User: The target is a NucA/NucB deoxyribonuclease domain-containing protein from Actinomycetes.

Target sequence: MPVHTIDRARFPDVASNFDNAIANGNSPIVNRLTGRANIRSNRNAAQAGLPRPDSLGTDVNGGLLSWEEYPFASTAQGGAGATTRLINRTQNTTHGRDSLWPFLRDNGVNNGDPYYVR

Starting nanobody, numbered sequentially like the target: EVQLVESGGGLVQAGGSLGLSCSASGLTSPPLYMGWYRQAPGKQREFVARISIGGSTKYADTVKGRFTISRDNAKNTVYLQMNSLKPEDTAVYYCSSISSNGFQYWGQGTLVTVSS

A model of the two together, with the target as the first chain:
Amino acid sequence: MPVHTIDRARFPDVASNFDNAIANGNSPIVNRLTGRANIRSNRNAAQAGLPRPDSLGTDVNGGLLSWEEYPFASTAQGGAGATTRLINRTQNTTHGRDSLWPFLRDNGVNNGDPYYVR
Amino acid sequence: EVQLVESGGGLVQAGGSLGLSCSASGLTSPPLYMGWYRQAPGKQREFVARISIGGSTKYADTVKGRFTISRDNAKNTVYLQMNSLKPEDTAVYYCSSISSNGFQYWGQGTLVTVSS
């Protein structure tokens, strides 16, 4: 089973939300979910009732905010019941683009395949 | 440790009223938002209402006009006044808060049963 390690120096708030999610009973083992509509459905369900990030101001450095989710919206375990945190938007998008997606590609994690998060 | 504790759930007849409250402890500052969600048996958790630290409110369409959310920032407490209750309002009601550090916290829930 491939292991995605969250780089805590680069992505401290993603890591903090993961730790909180594990403490709340979310699983570190997830299954990849592909398809833009599926991922959007998970994101909408996870964020149902949450205020839009732009109405919440900026982080302490003036950076834009976004909702981080664990399990990720790109997993079968994402959606309703995911643990959420409002974090820096650039950190959130950079984790996805530069860390998670390359991990999935490079380890051949296809739709439905399991991987471990730590 | 942040804890949310709901109270006020119970059995009520259709057309009746019930007030819920939720106290947050372990916070260093008032939450940016407090709110209520509910989950009926066999259904996904759904949004009911939220209120910002500044008093701005939002309601789900299914409860608008019947439910009123309010909060006491000094006590870190949120209230939900539920009027004109219907059997479809039967659910476990969960308190939620969004703290200043961006985390969303949840209570353990309180059961509301509306009998016909």

All structures and binding outcomes here are predictions from modeled complexes, not measurements.

The binder's Y33, in CDR1, rests against the target's P51 and L56. Would replacing Y with L at position 33 make a stronger or weaker binder?

Advisor: Weaker, by prediction, so the starting design stays. The model cannot place this variant reliably. Leucine is still hydrophobic, but may lack the reach and flat face that suit a proline ring.

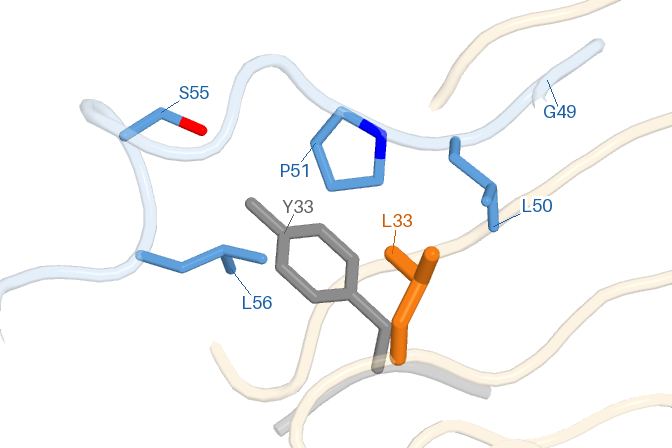
Y to L at position 33 near the target's P51 and L56, with the old side chain gray, the new one orange and target residues blue. In every panel, a dashed line is a polar contact in that particular model; the text goes by what most predictions agree on, which may be fewer bonds.

User: In CDR3, G102 forms a backbone-to-backbone hydrogen bond with the target's L86. Does G to Y at position 102 favour or disfavour binding?

Advisor: It favours predicted binding, giving the best design so far. Tyrosine keeps that bond, lies against the target's L65 and L86, and hydrogen-bonds to the backbone of its L56. It probably covers a hydrophobic patch that glycine leaves bare.

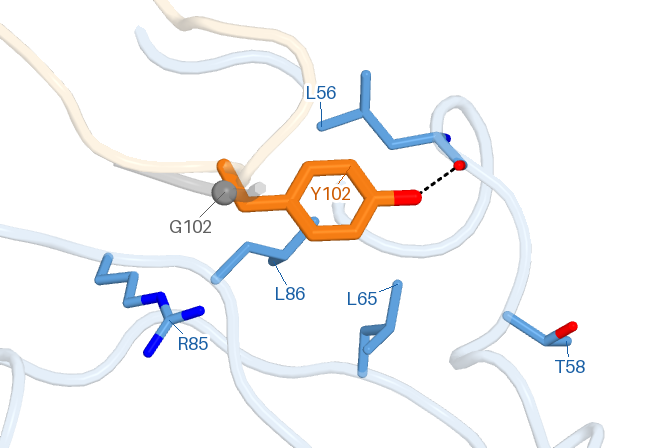
G to Y at position 102, with the target's L56, L65 and L86.

User: Next door, F103 touches the target's S16, N20 and R85. What would you anticipate from F to M at position 103?

Advisor: Essentially no predicted change, so F103 stays. Methionine keeps the N20 and R85 contacts but loses S16, while the binder's R45 gains a hydrogen bond to the target's A80 backbone. An aromatic ring seems dispensable here.

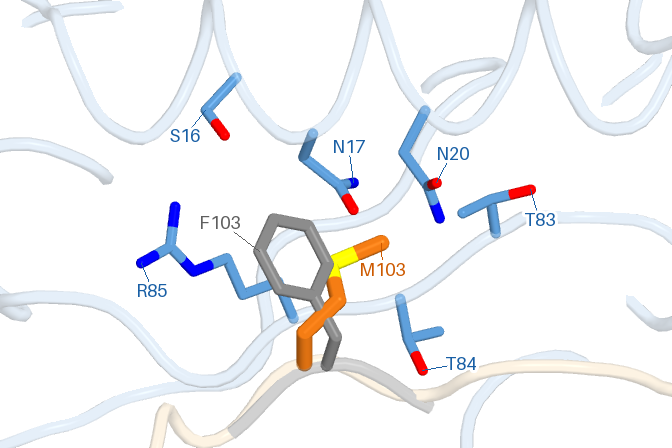
F to M at position 103, with the target's S16, N20 and R85.

User: Y102 contacts the target's L56, L65 and L86, and Q104 hydrogen-bonds to its T84. Is the binder stronger or weaker with Y to N at position 102 and Q to M at position 104?

Advisor: Much weaker in the prediction, with no dependable pose, so neither is kept. Asparagine gives up the ring and methionine the polar amide, and this pair alone cannot apportion the blame.

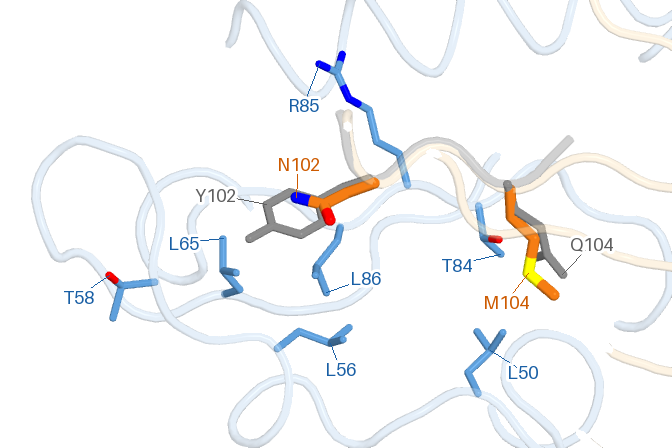
Y to N at position 102 and Q to M at position 104, with the target's L65, T84 and L86.

User: Y33 meets the target's P51 and L56, and Y102 its leucine patch. How does binding respond to Y to T at position 33 with Y to N at position 102?

Advisor: The pair is predicted to disfavour binding heavily and is dropped. No clear docking emerges, plausibly because small polar residues replace both rings facing hydrophobic surface.

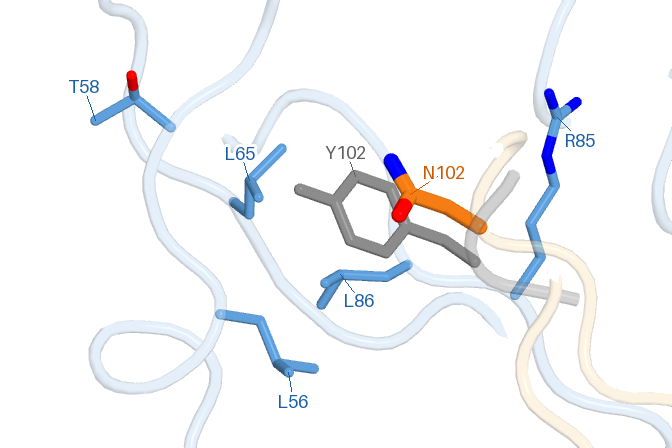
Y to N at position 102, with the target's L56, L65 and L86.

User: Q104 bonds to the target's T84 through both backbone and side chain. What do you expect from Q to R at position 104?

Advisor: A predicted decline, so Q104 stays. The binder's placement becomes uncertain. Arginine's length or positive charge may suit this spot less than a neutral amide does.

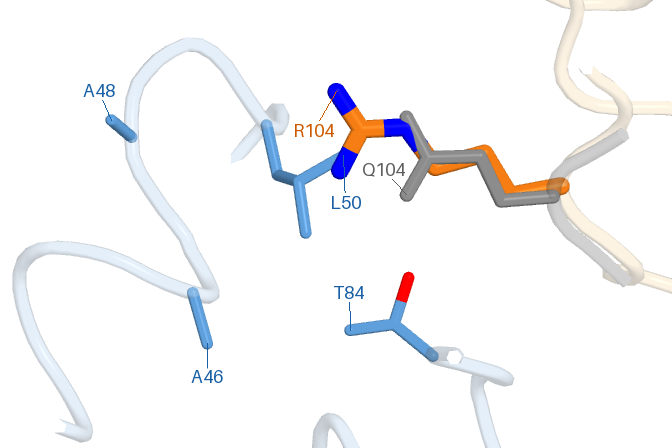
Q to R at position 104, with the target's L50 and T84.

User: G54, in CDR2, makes no lasting target contact, while Q104 holds the target's T84. Would G to D at position 54 with Q to H at position 104 be stronger or weaker?

Advisor: Neither; predicted binding is comparable, and the best design so far is unchanged. D54 also makes no lasting contact. H104 preserves the bonds to T84 and rests against it and the target's L50, suggesting that another largely neutral hydrogen-bonding residue can stand in for glutamine.

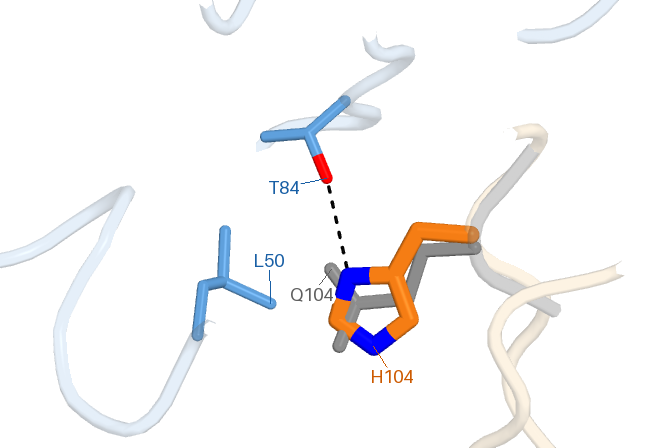
Q to H at position 104, with the target's L50 and T84.

User: Y102 sits among the target's L56, L65 and L86. Does Y to N at position 102, on its own, favour or disfavour binding?

Advisor: It strongly disfavours predicted binding, and no trustworthy complex forms, so tyrosine stays. A short amide is probably a poor match for leucines. This replacement could by itself account for the losses in both earlier pairs containing it.

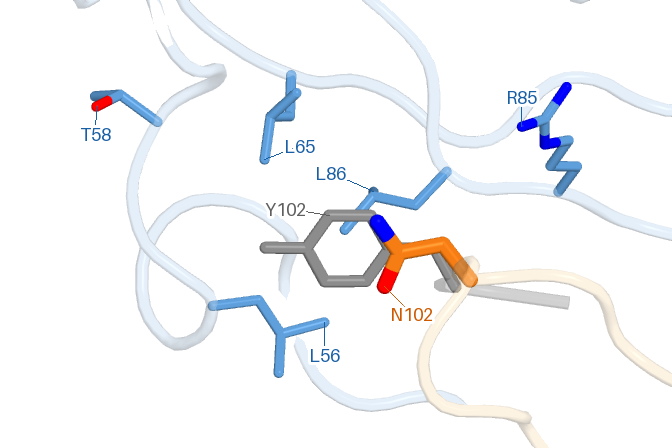
Y to N at position 102, beside the target's L65 and L86.

User: Back at Q104 and its bonds to the target's T84, what would you anticipate from Q to K at position 104?

Advisor: A steep predicted decline, with the pose unresolved, so it is discarded. Like arginine, lysine is long and positive, which may be unwelcome on a strand that also carries the target's R85.

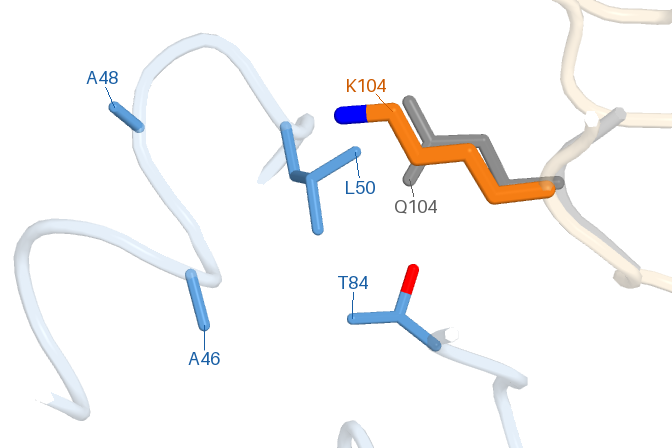
Q to K at position 104, with the target's L50 and T84.

User: Y33 touches the target's P51 and L56, and N101's backbone bonds to its R85. Stronger or weaker with Y to L at position 33 and N to F at position 101?

Advisor: Far weaker, as modeled, and neither is adopted. There is no reliable pose to inspect. L33 already scores poorly without a partner, and phenylalanine's own effect is not isolated.

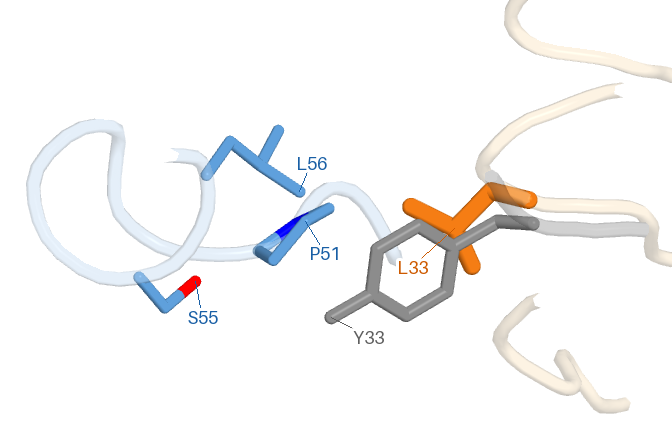
Y to L at position 33, with the target's P51 and L56.

User: F103 lies against the target's S16, N20 and R85. Comment on how F to W at position 103 affects binding.

Advisor: It disfavours binding in the model, which finds no settled placement, so F103 remains. Since slimmer methionine is tolerated, tryptophan may be too bulky between the target's helix and strand.

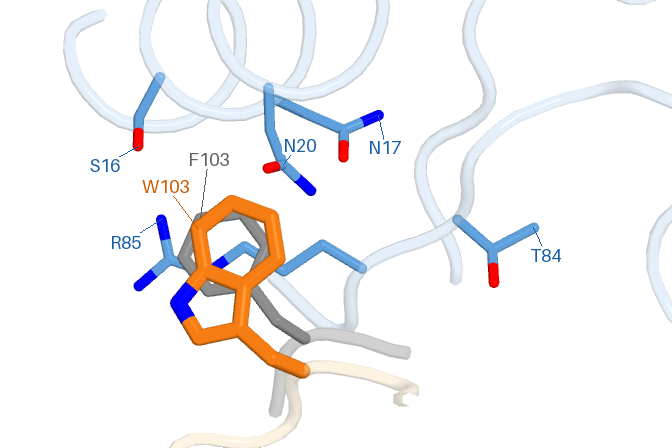
F to W at position 103, with the target's S16, N20 and R85.

User: I98, in CDR3, touches the target's L50, P51 and W67. What do you expect from I to V at position 98?

Advisor: A predicted decline, with the docking in doubt, so isoleucine stays. Valine is only a methylene shorter, which suggests that this hydrophobic site needs the full reach.

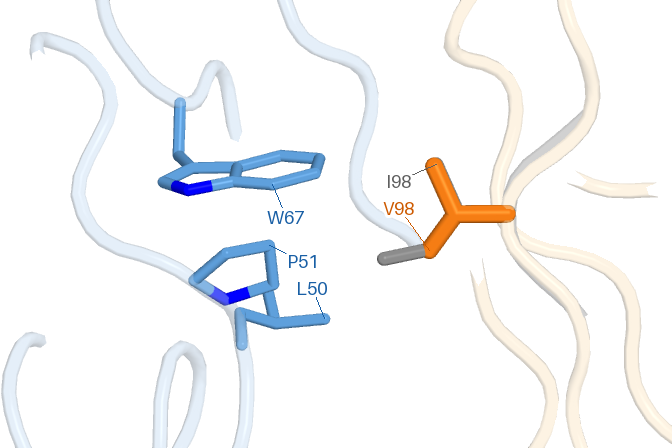
I to V at position 98, with the target's L50, P51 and W67.

User: Y102 covers the target's L65 and L86 and bonds to its L56 backbone. Would Y to V at position 102 be stronger or weaker?

Advisor: Much weaker by prediction, with no credible pose, and Y102 is retained. Hydrophobicity alone seems insufficient: valine has neither the ring's span nor its hydroxyl.

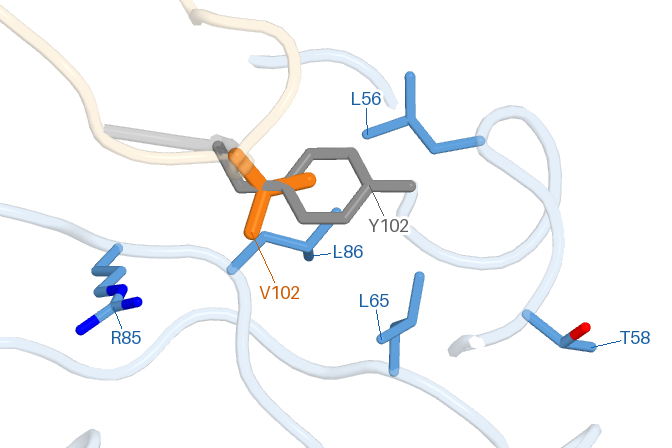
Y to V at position 102, with the target's L56, L65 and L86.

User: R50, in CDR2, hydrogen-bonds to the target's G49 backbone and leans on its P51. Does R to G at position 50 favour or disfavour binding?

Advisor: It favours predicted binding, and this becomes the best design so far. Glycine makes no lasting contact, but the binder's I98 and Y102 now press against the target's L56, while Y33 leaves it. The interface may resettle, though the contacts do not clearly explain the gain.

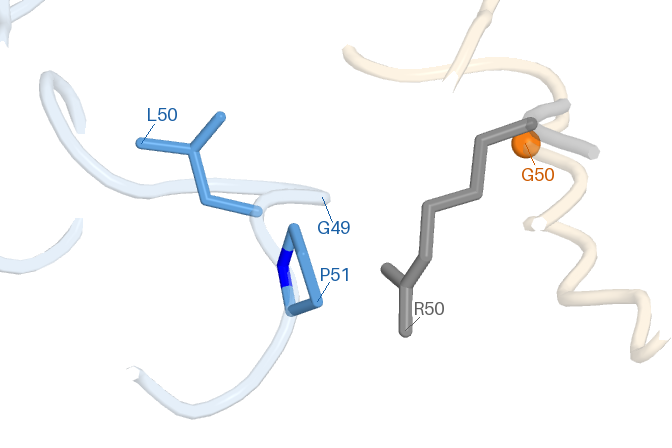
R to G at position 50, with the target's G49 and P51.

User: S100 has no regular target contact, and Q104 bonds to the target's T84. What would you anticipate from S to Q at position 100 with Q to R at position 104?

Advisor: A large predicted decline, so both are dropped. Q100 finds no steady partner. R104 touches the target's L50 and still bonds to T84, but the backbone pairing there disappears, as does the contact between the binder's I98 and the target's L56. That fits arginine's earlier result, although Q100 may contribute.

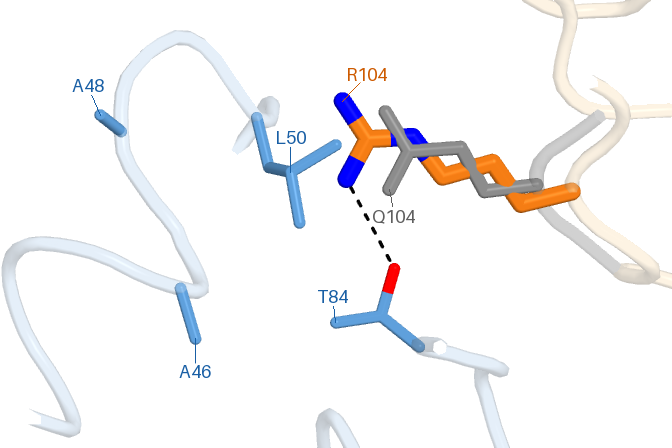
Q to R at position 104, near the target's L50 and T84.

User: F103 still meets the target's S16, N20 and R85. Stronger or weaker with F to Q at position 103?

Advisor: Stronger in the prediction, making this the best design so far. Glutamine stays against N20 and R85 and hydrogen-bonds to the target's N17, R85 and T84 backbone. The binder's Q104 adds contact with T84, while I98 loses the target's P51 and L56. This polar site probably rewards bonds that phenylalanine and methionine cannot supply, without tryptophan's bulk.

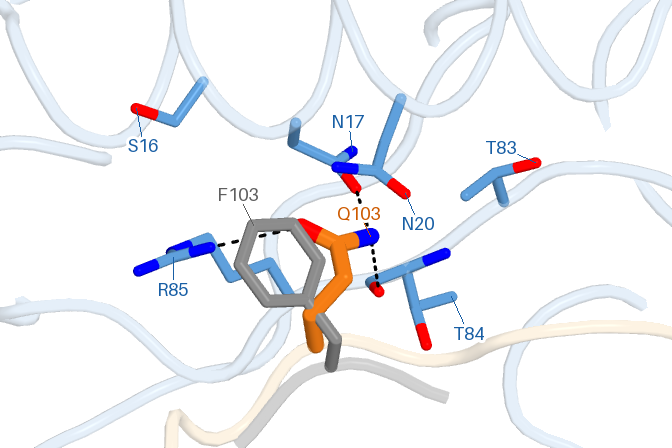
F to Q at position 103, with the target's N17, N20, T84 and R85.

User: Y33 now bonds to the target's G49 backbone and rests on its P51. Does Y to S at position 33 favour or disfavour binding?

Advisor: It sharply disfavours predicted binding and leaves the pose undetermined, so Y33 stays. Serine keeps a hydroxyl but is likely too short to use it. Like leucine and threonine, it offers no ring to the proline.

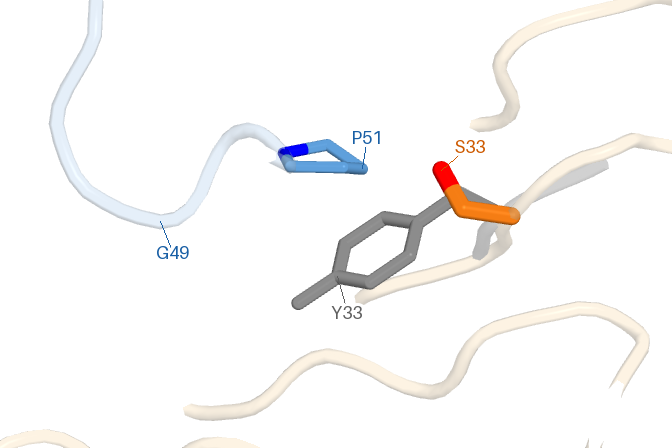
Y to S at position 33, with the target's G49 and P51.

User: G50 has no steady contact, and N101's backbone bonds to the target's R85. What do you expect from G to R at position 50 with N to E at position 101?

Advisor: A predicted improvement, so both are carried forward. R50 regains the target's G49 backbone and P51, while E101 only grazes its R85. The binder's I98 recovers P51, and W106 engages the target's G81 and A82. In exchange, the binder's L32 loses L56, Y33 its bond to G49, and F47 its contact with A48. Glutamate may complement R85's charge, but neither replacement can take the credit alone.

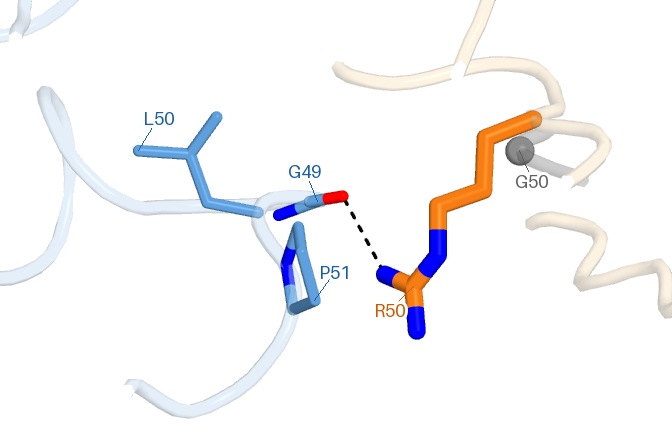
G to R at position 50, with the target's G49 and P51.

User: Which design is best overall?

Advisor: That last one, predicted to bind far better than the start, with a confidently modeled interface. Its net replacements are N to E at position 101, G to Y at position 102 and F to Q at position 103.

Final sequence: EVQLVESGGGLVQAGGSLGLSCSASGLTSPPLYMGWYRQAPGKQREFVARISIGGSTKYADTVKGRFTISRDNAKNTVYLQMNSLKPEDTAVYYCSSISSEYQQYWGQGTLVTVSS

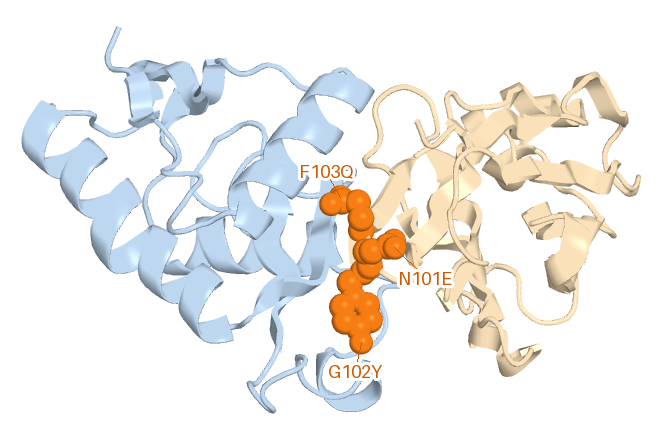
The whole final complex, with the target pale blue, the binder pale orange and side chains that differ from the start as orange spheres.

User: What does this target want from a binder?

Advisor: The predictions favor a CDR3 that pairs its backbone with the target's T84 and L86. Along it, they prefer tyrosine at position 102 for the leucine patch, glutamine at 103 for the polar site around the target's N17, N20 and R85, and glutamine, or perhaps histidine, at 104. The binder's Y33 and I98 supply a ring and a full-length hydrophobic side chain around the target's P51, while framework residues Y37, F47 and W106 add support.

Position 50 is less settled, since removing arginine and restoring it alongside E101 both improve predicted binding. The predictions argue against smaller residues at 33 and 98, asparagine or valine at 102, tryptophan at 103, and lysine or arginine at 104.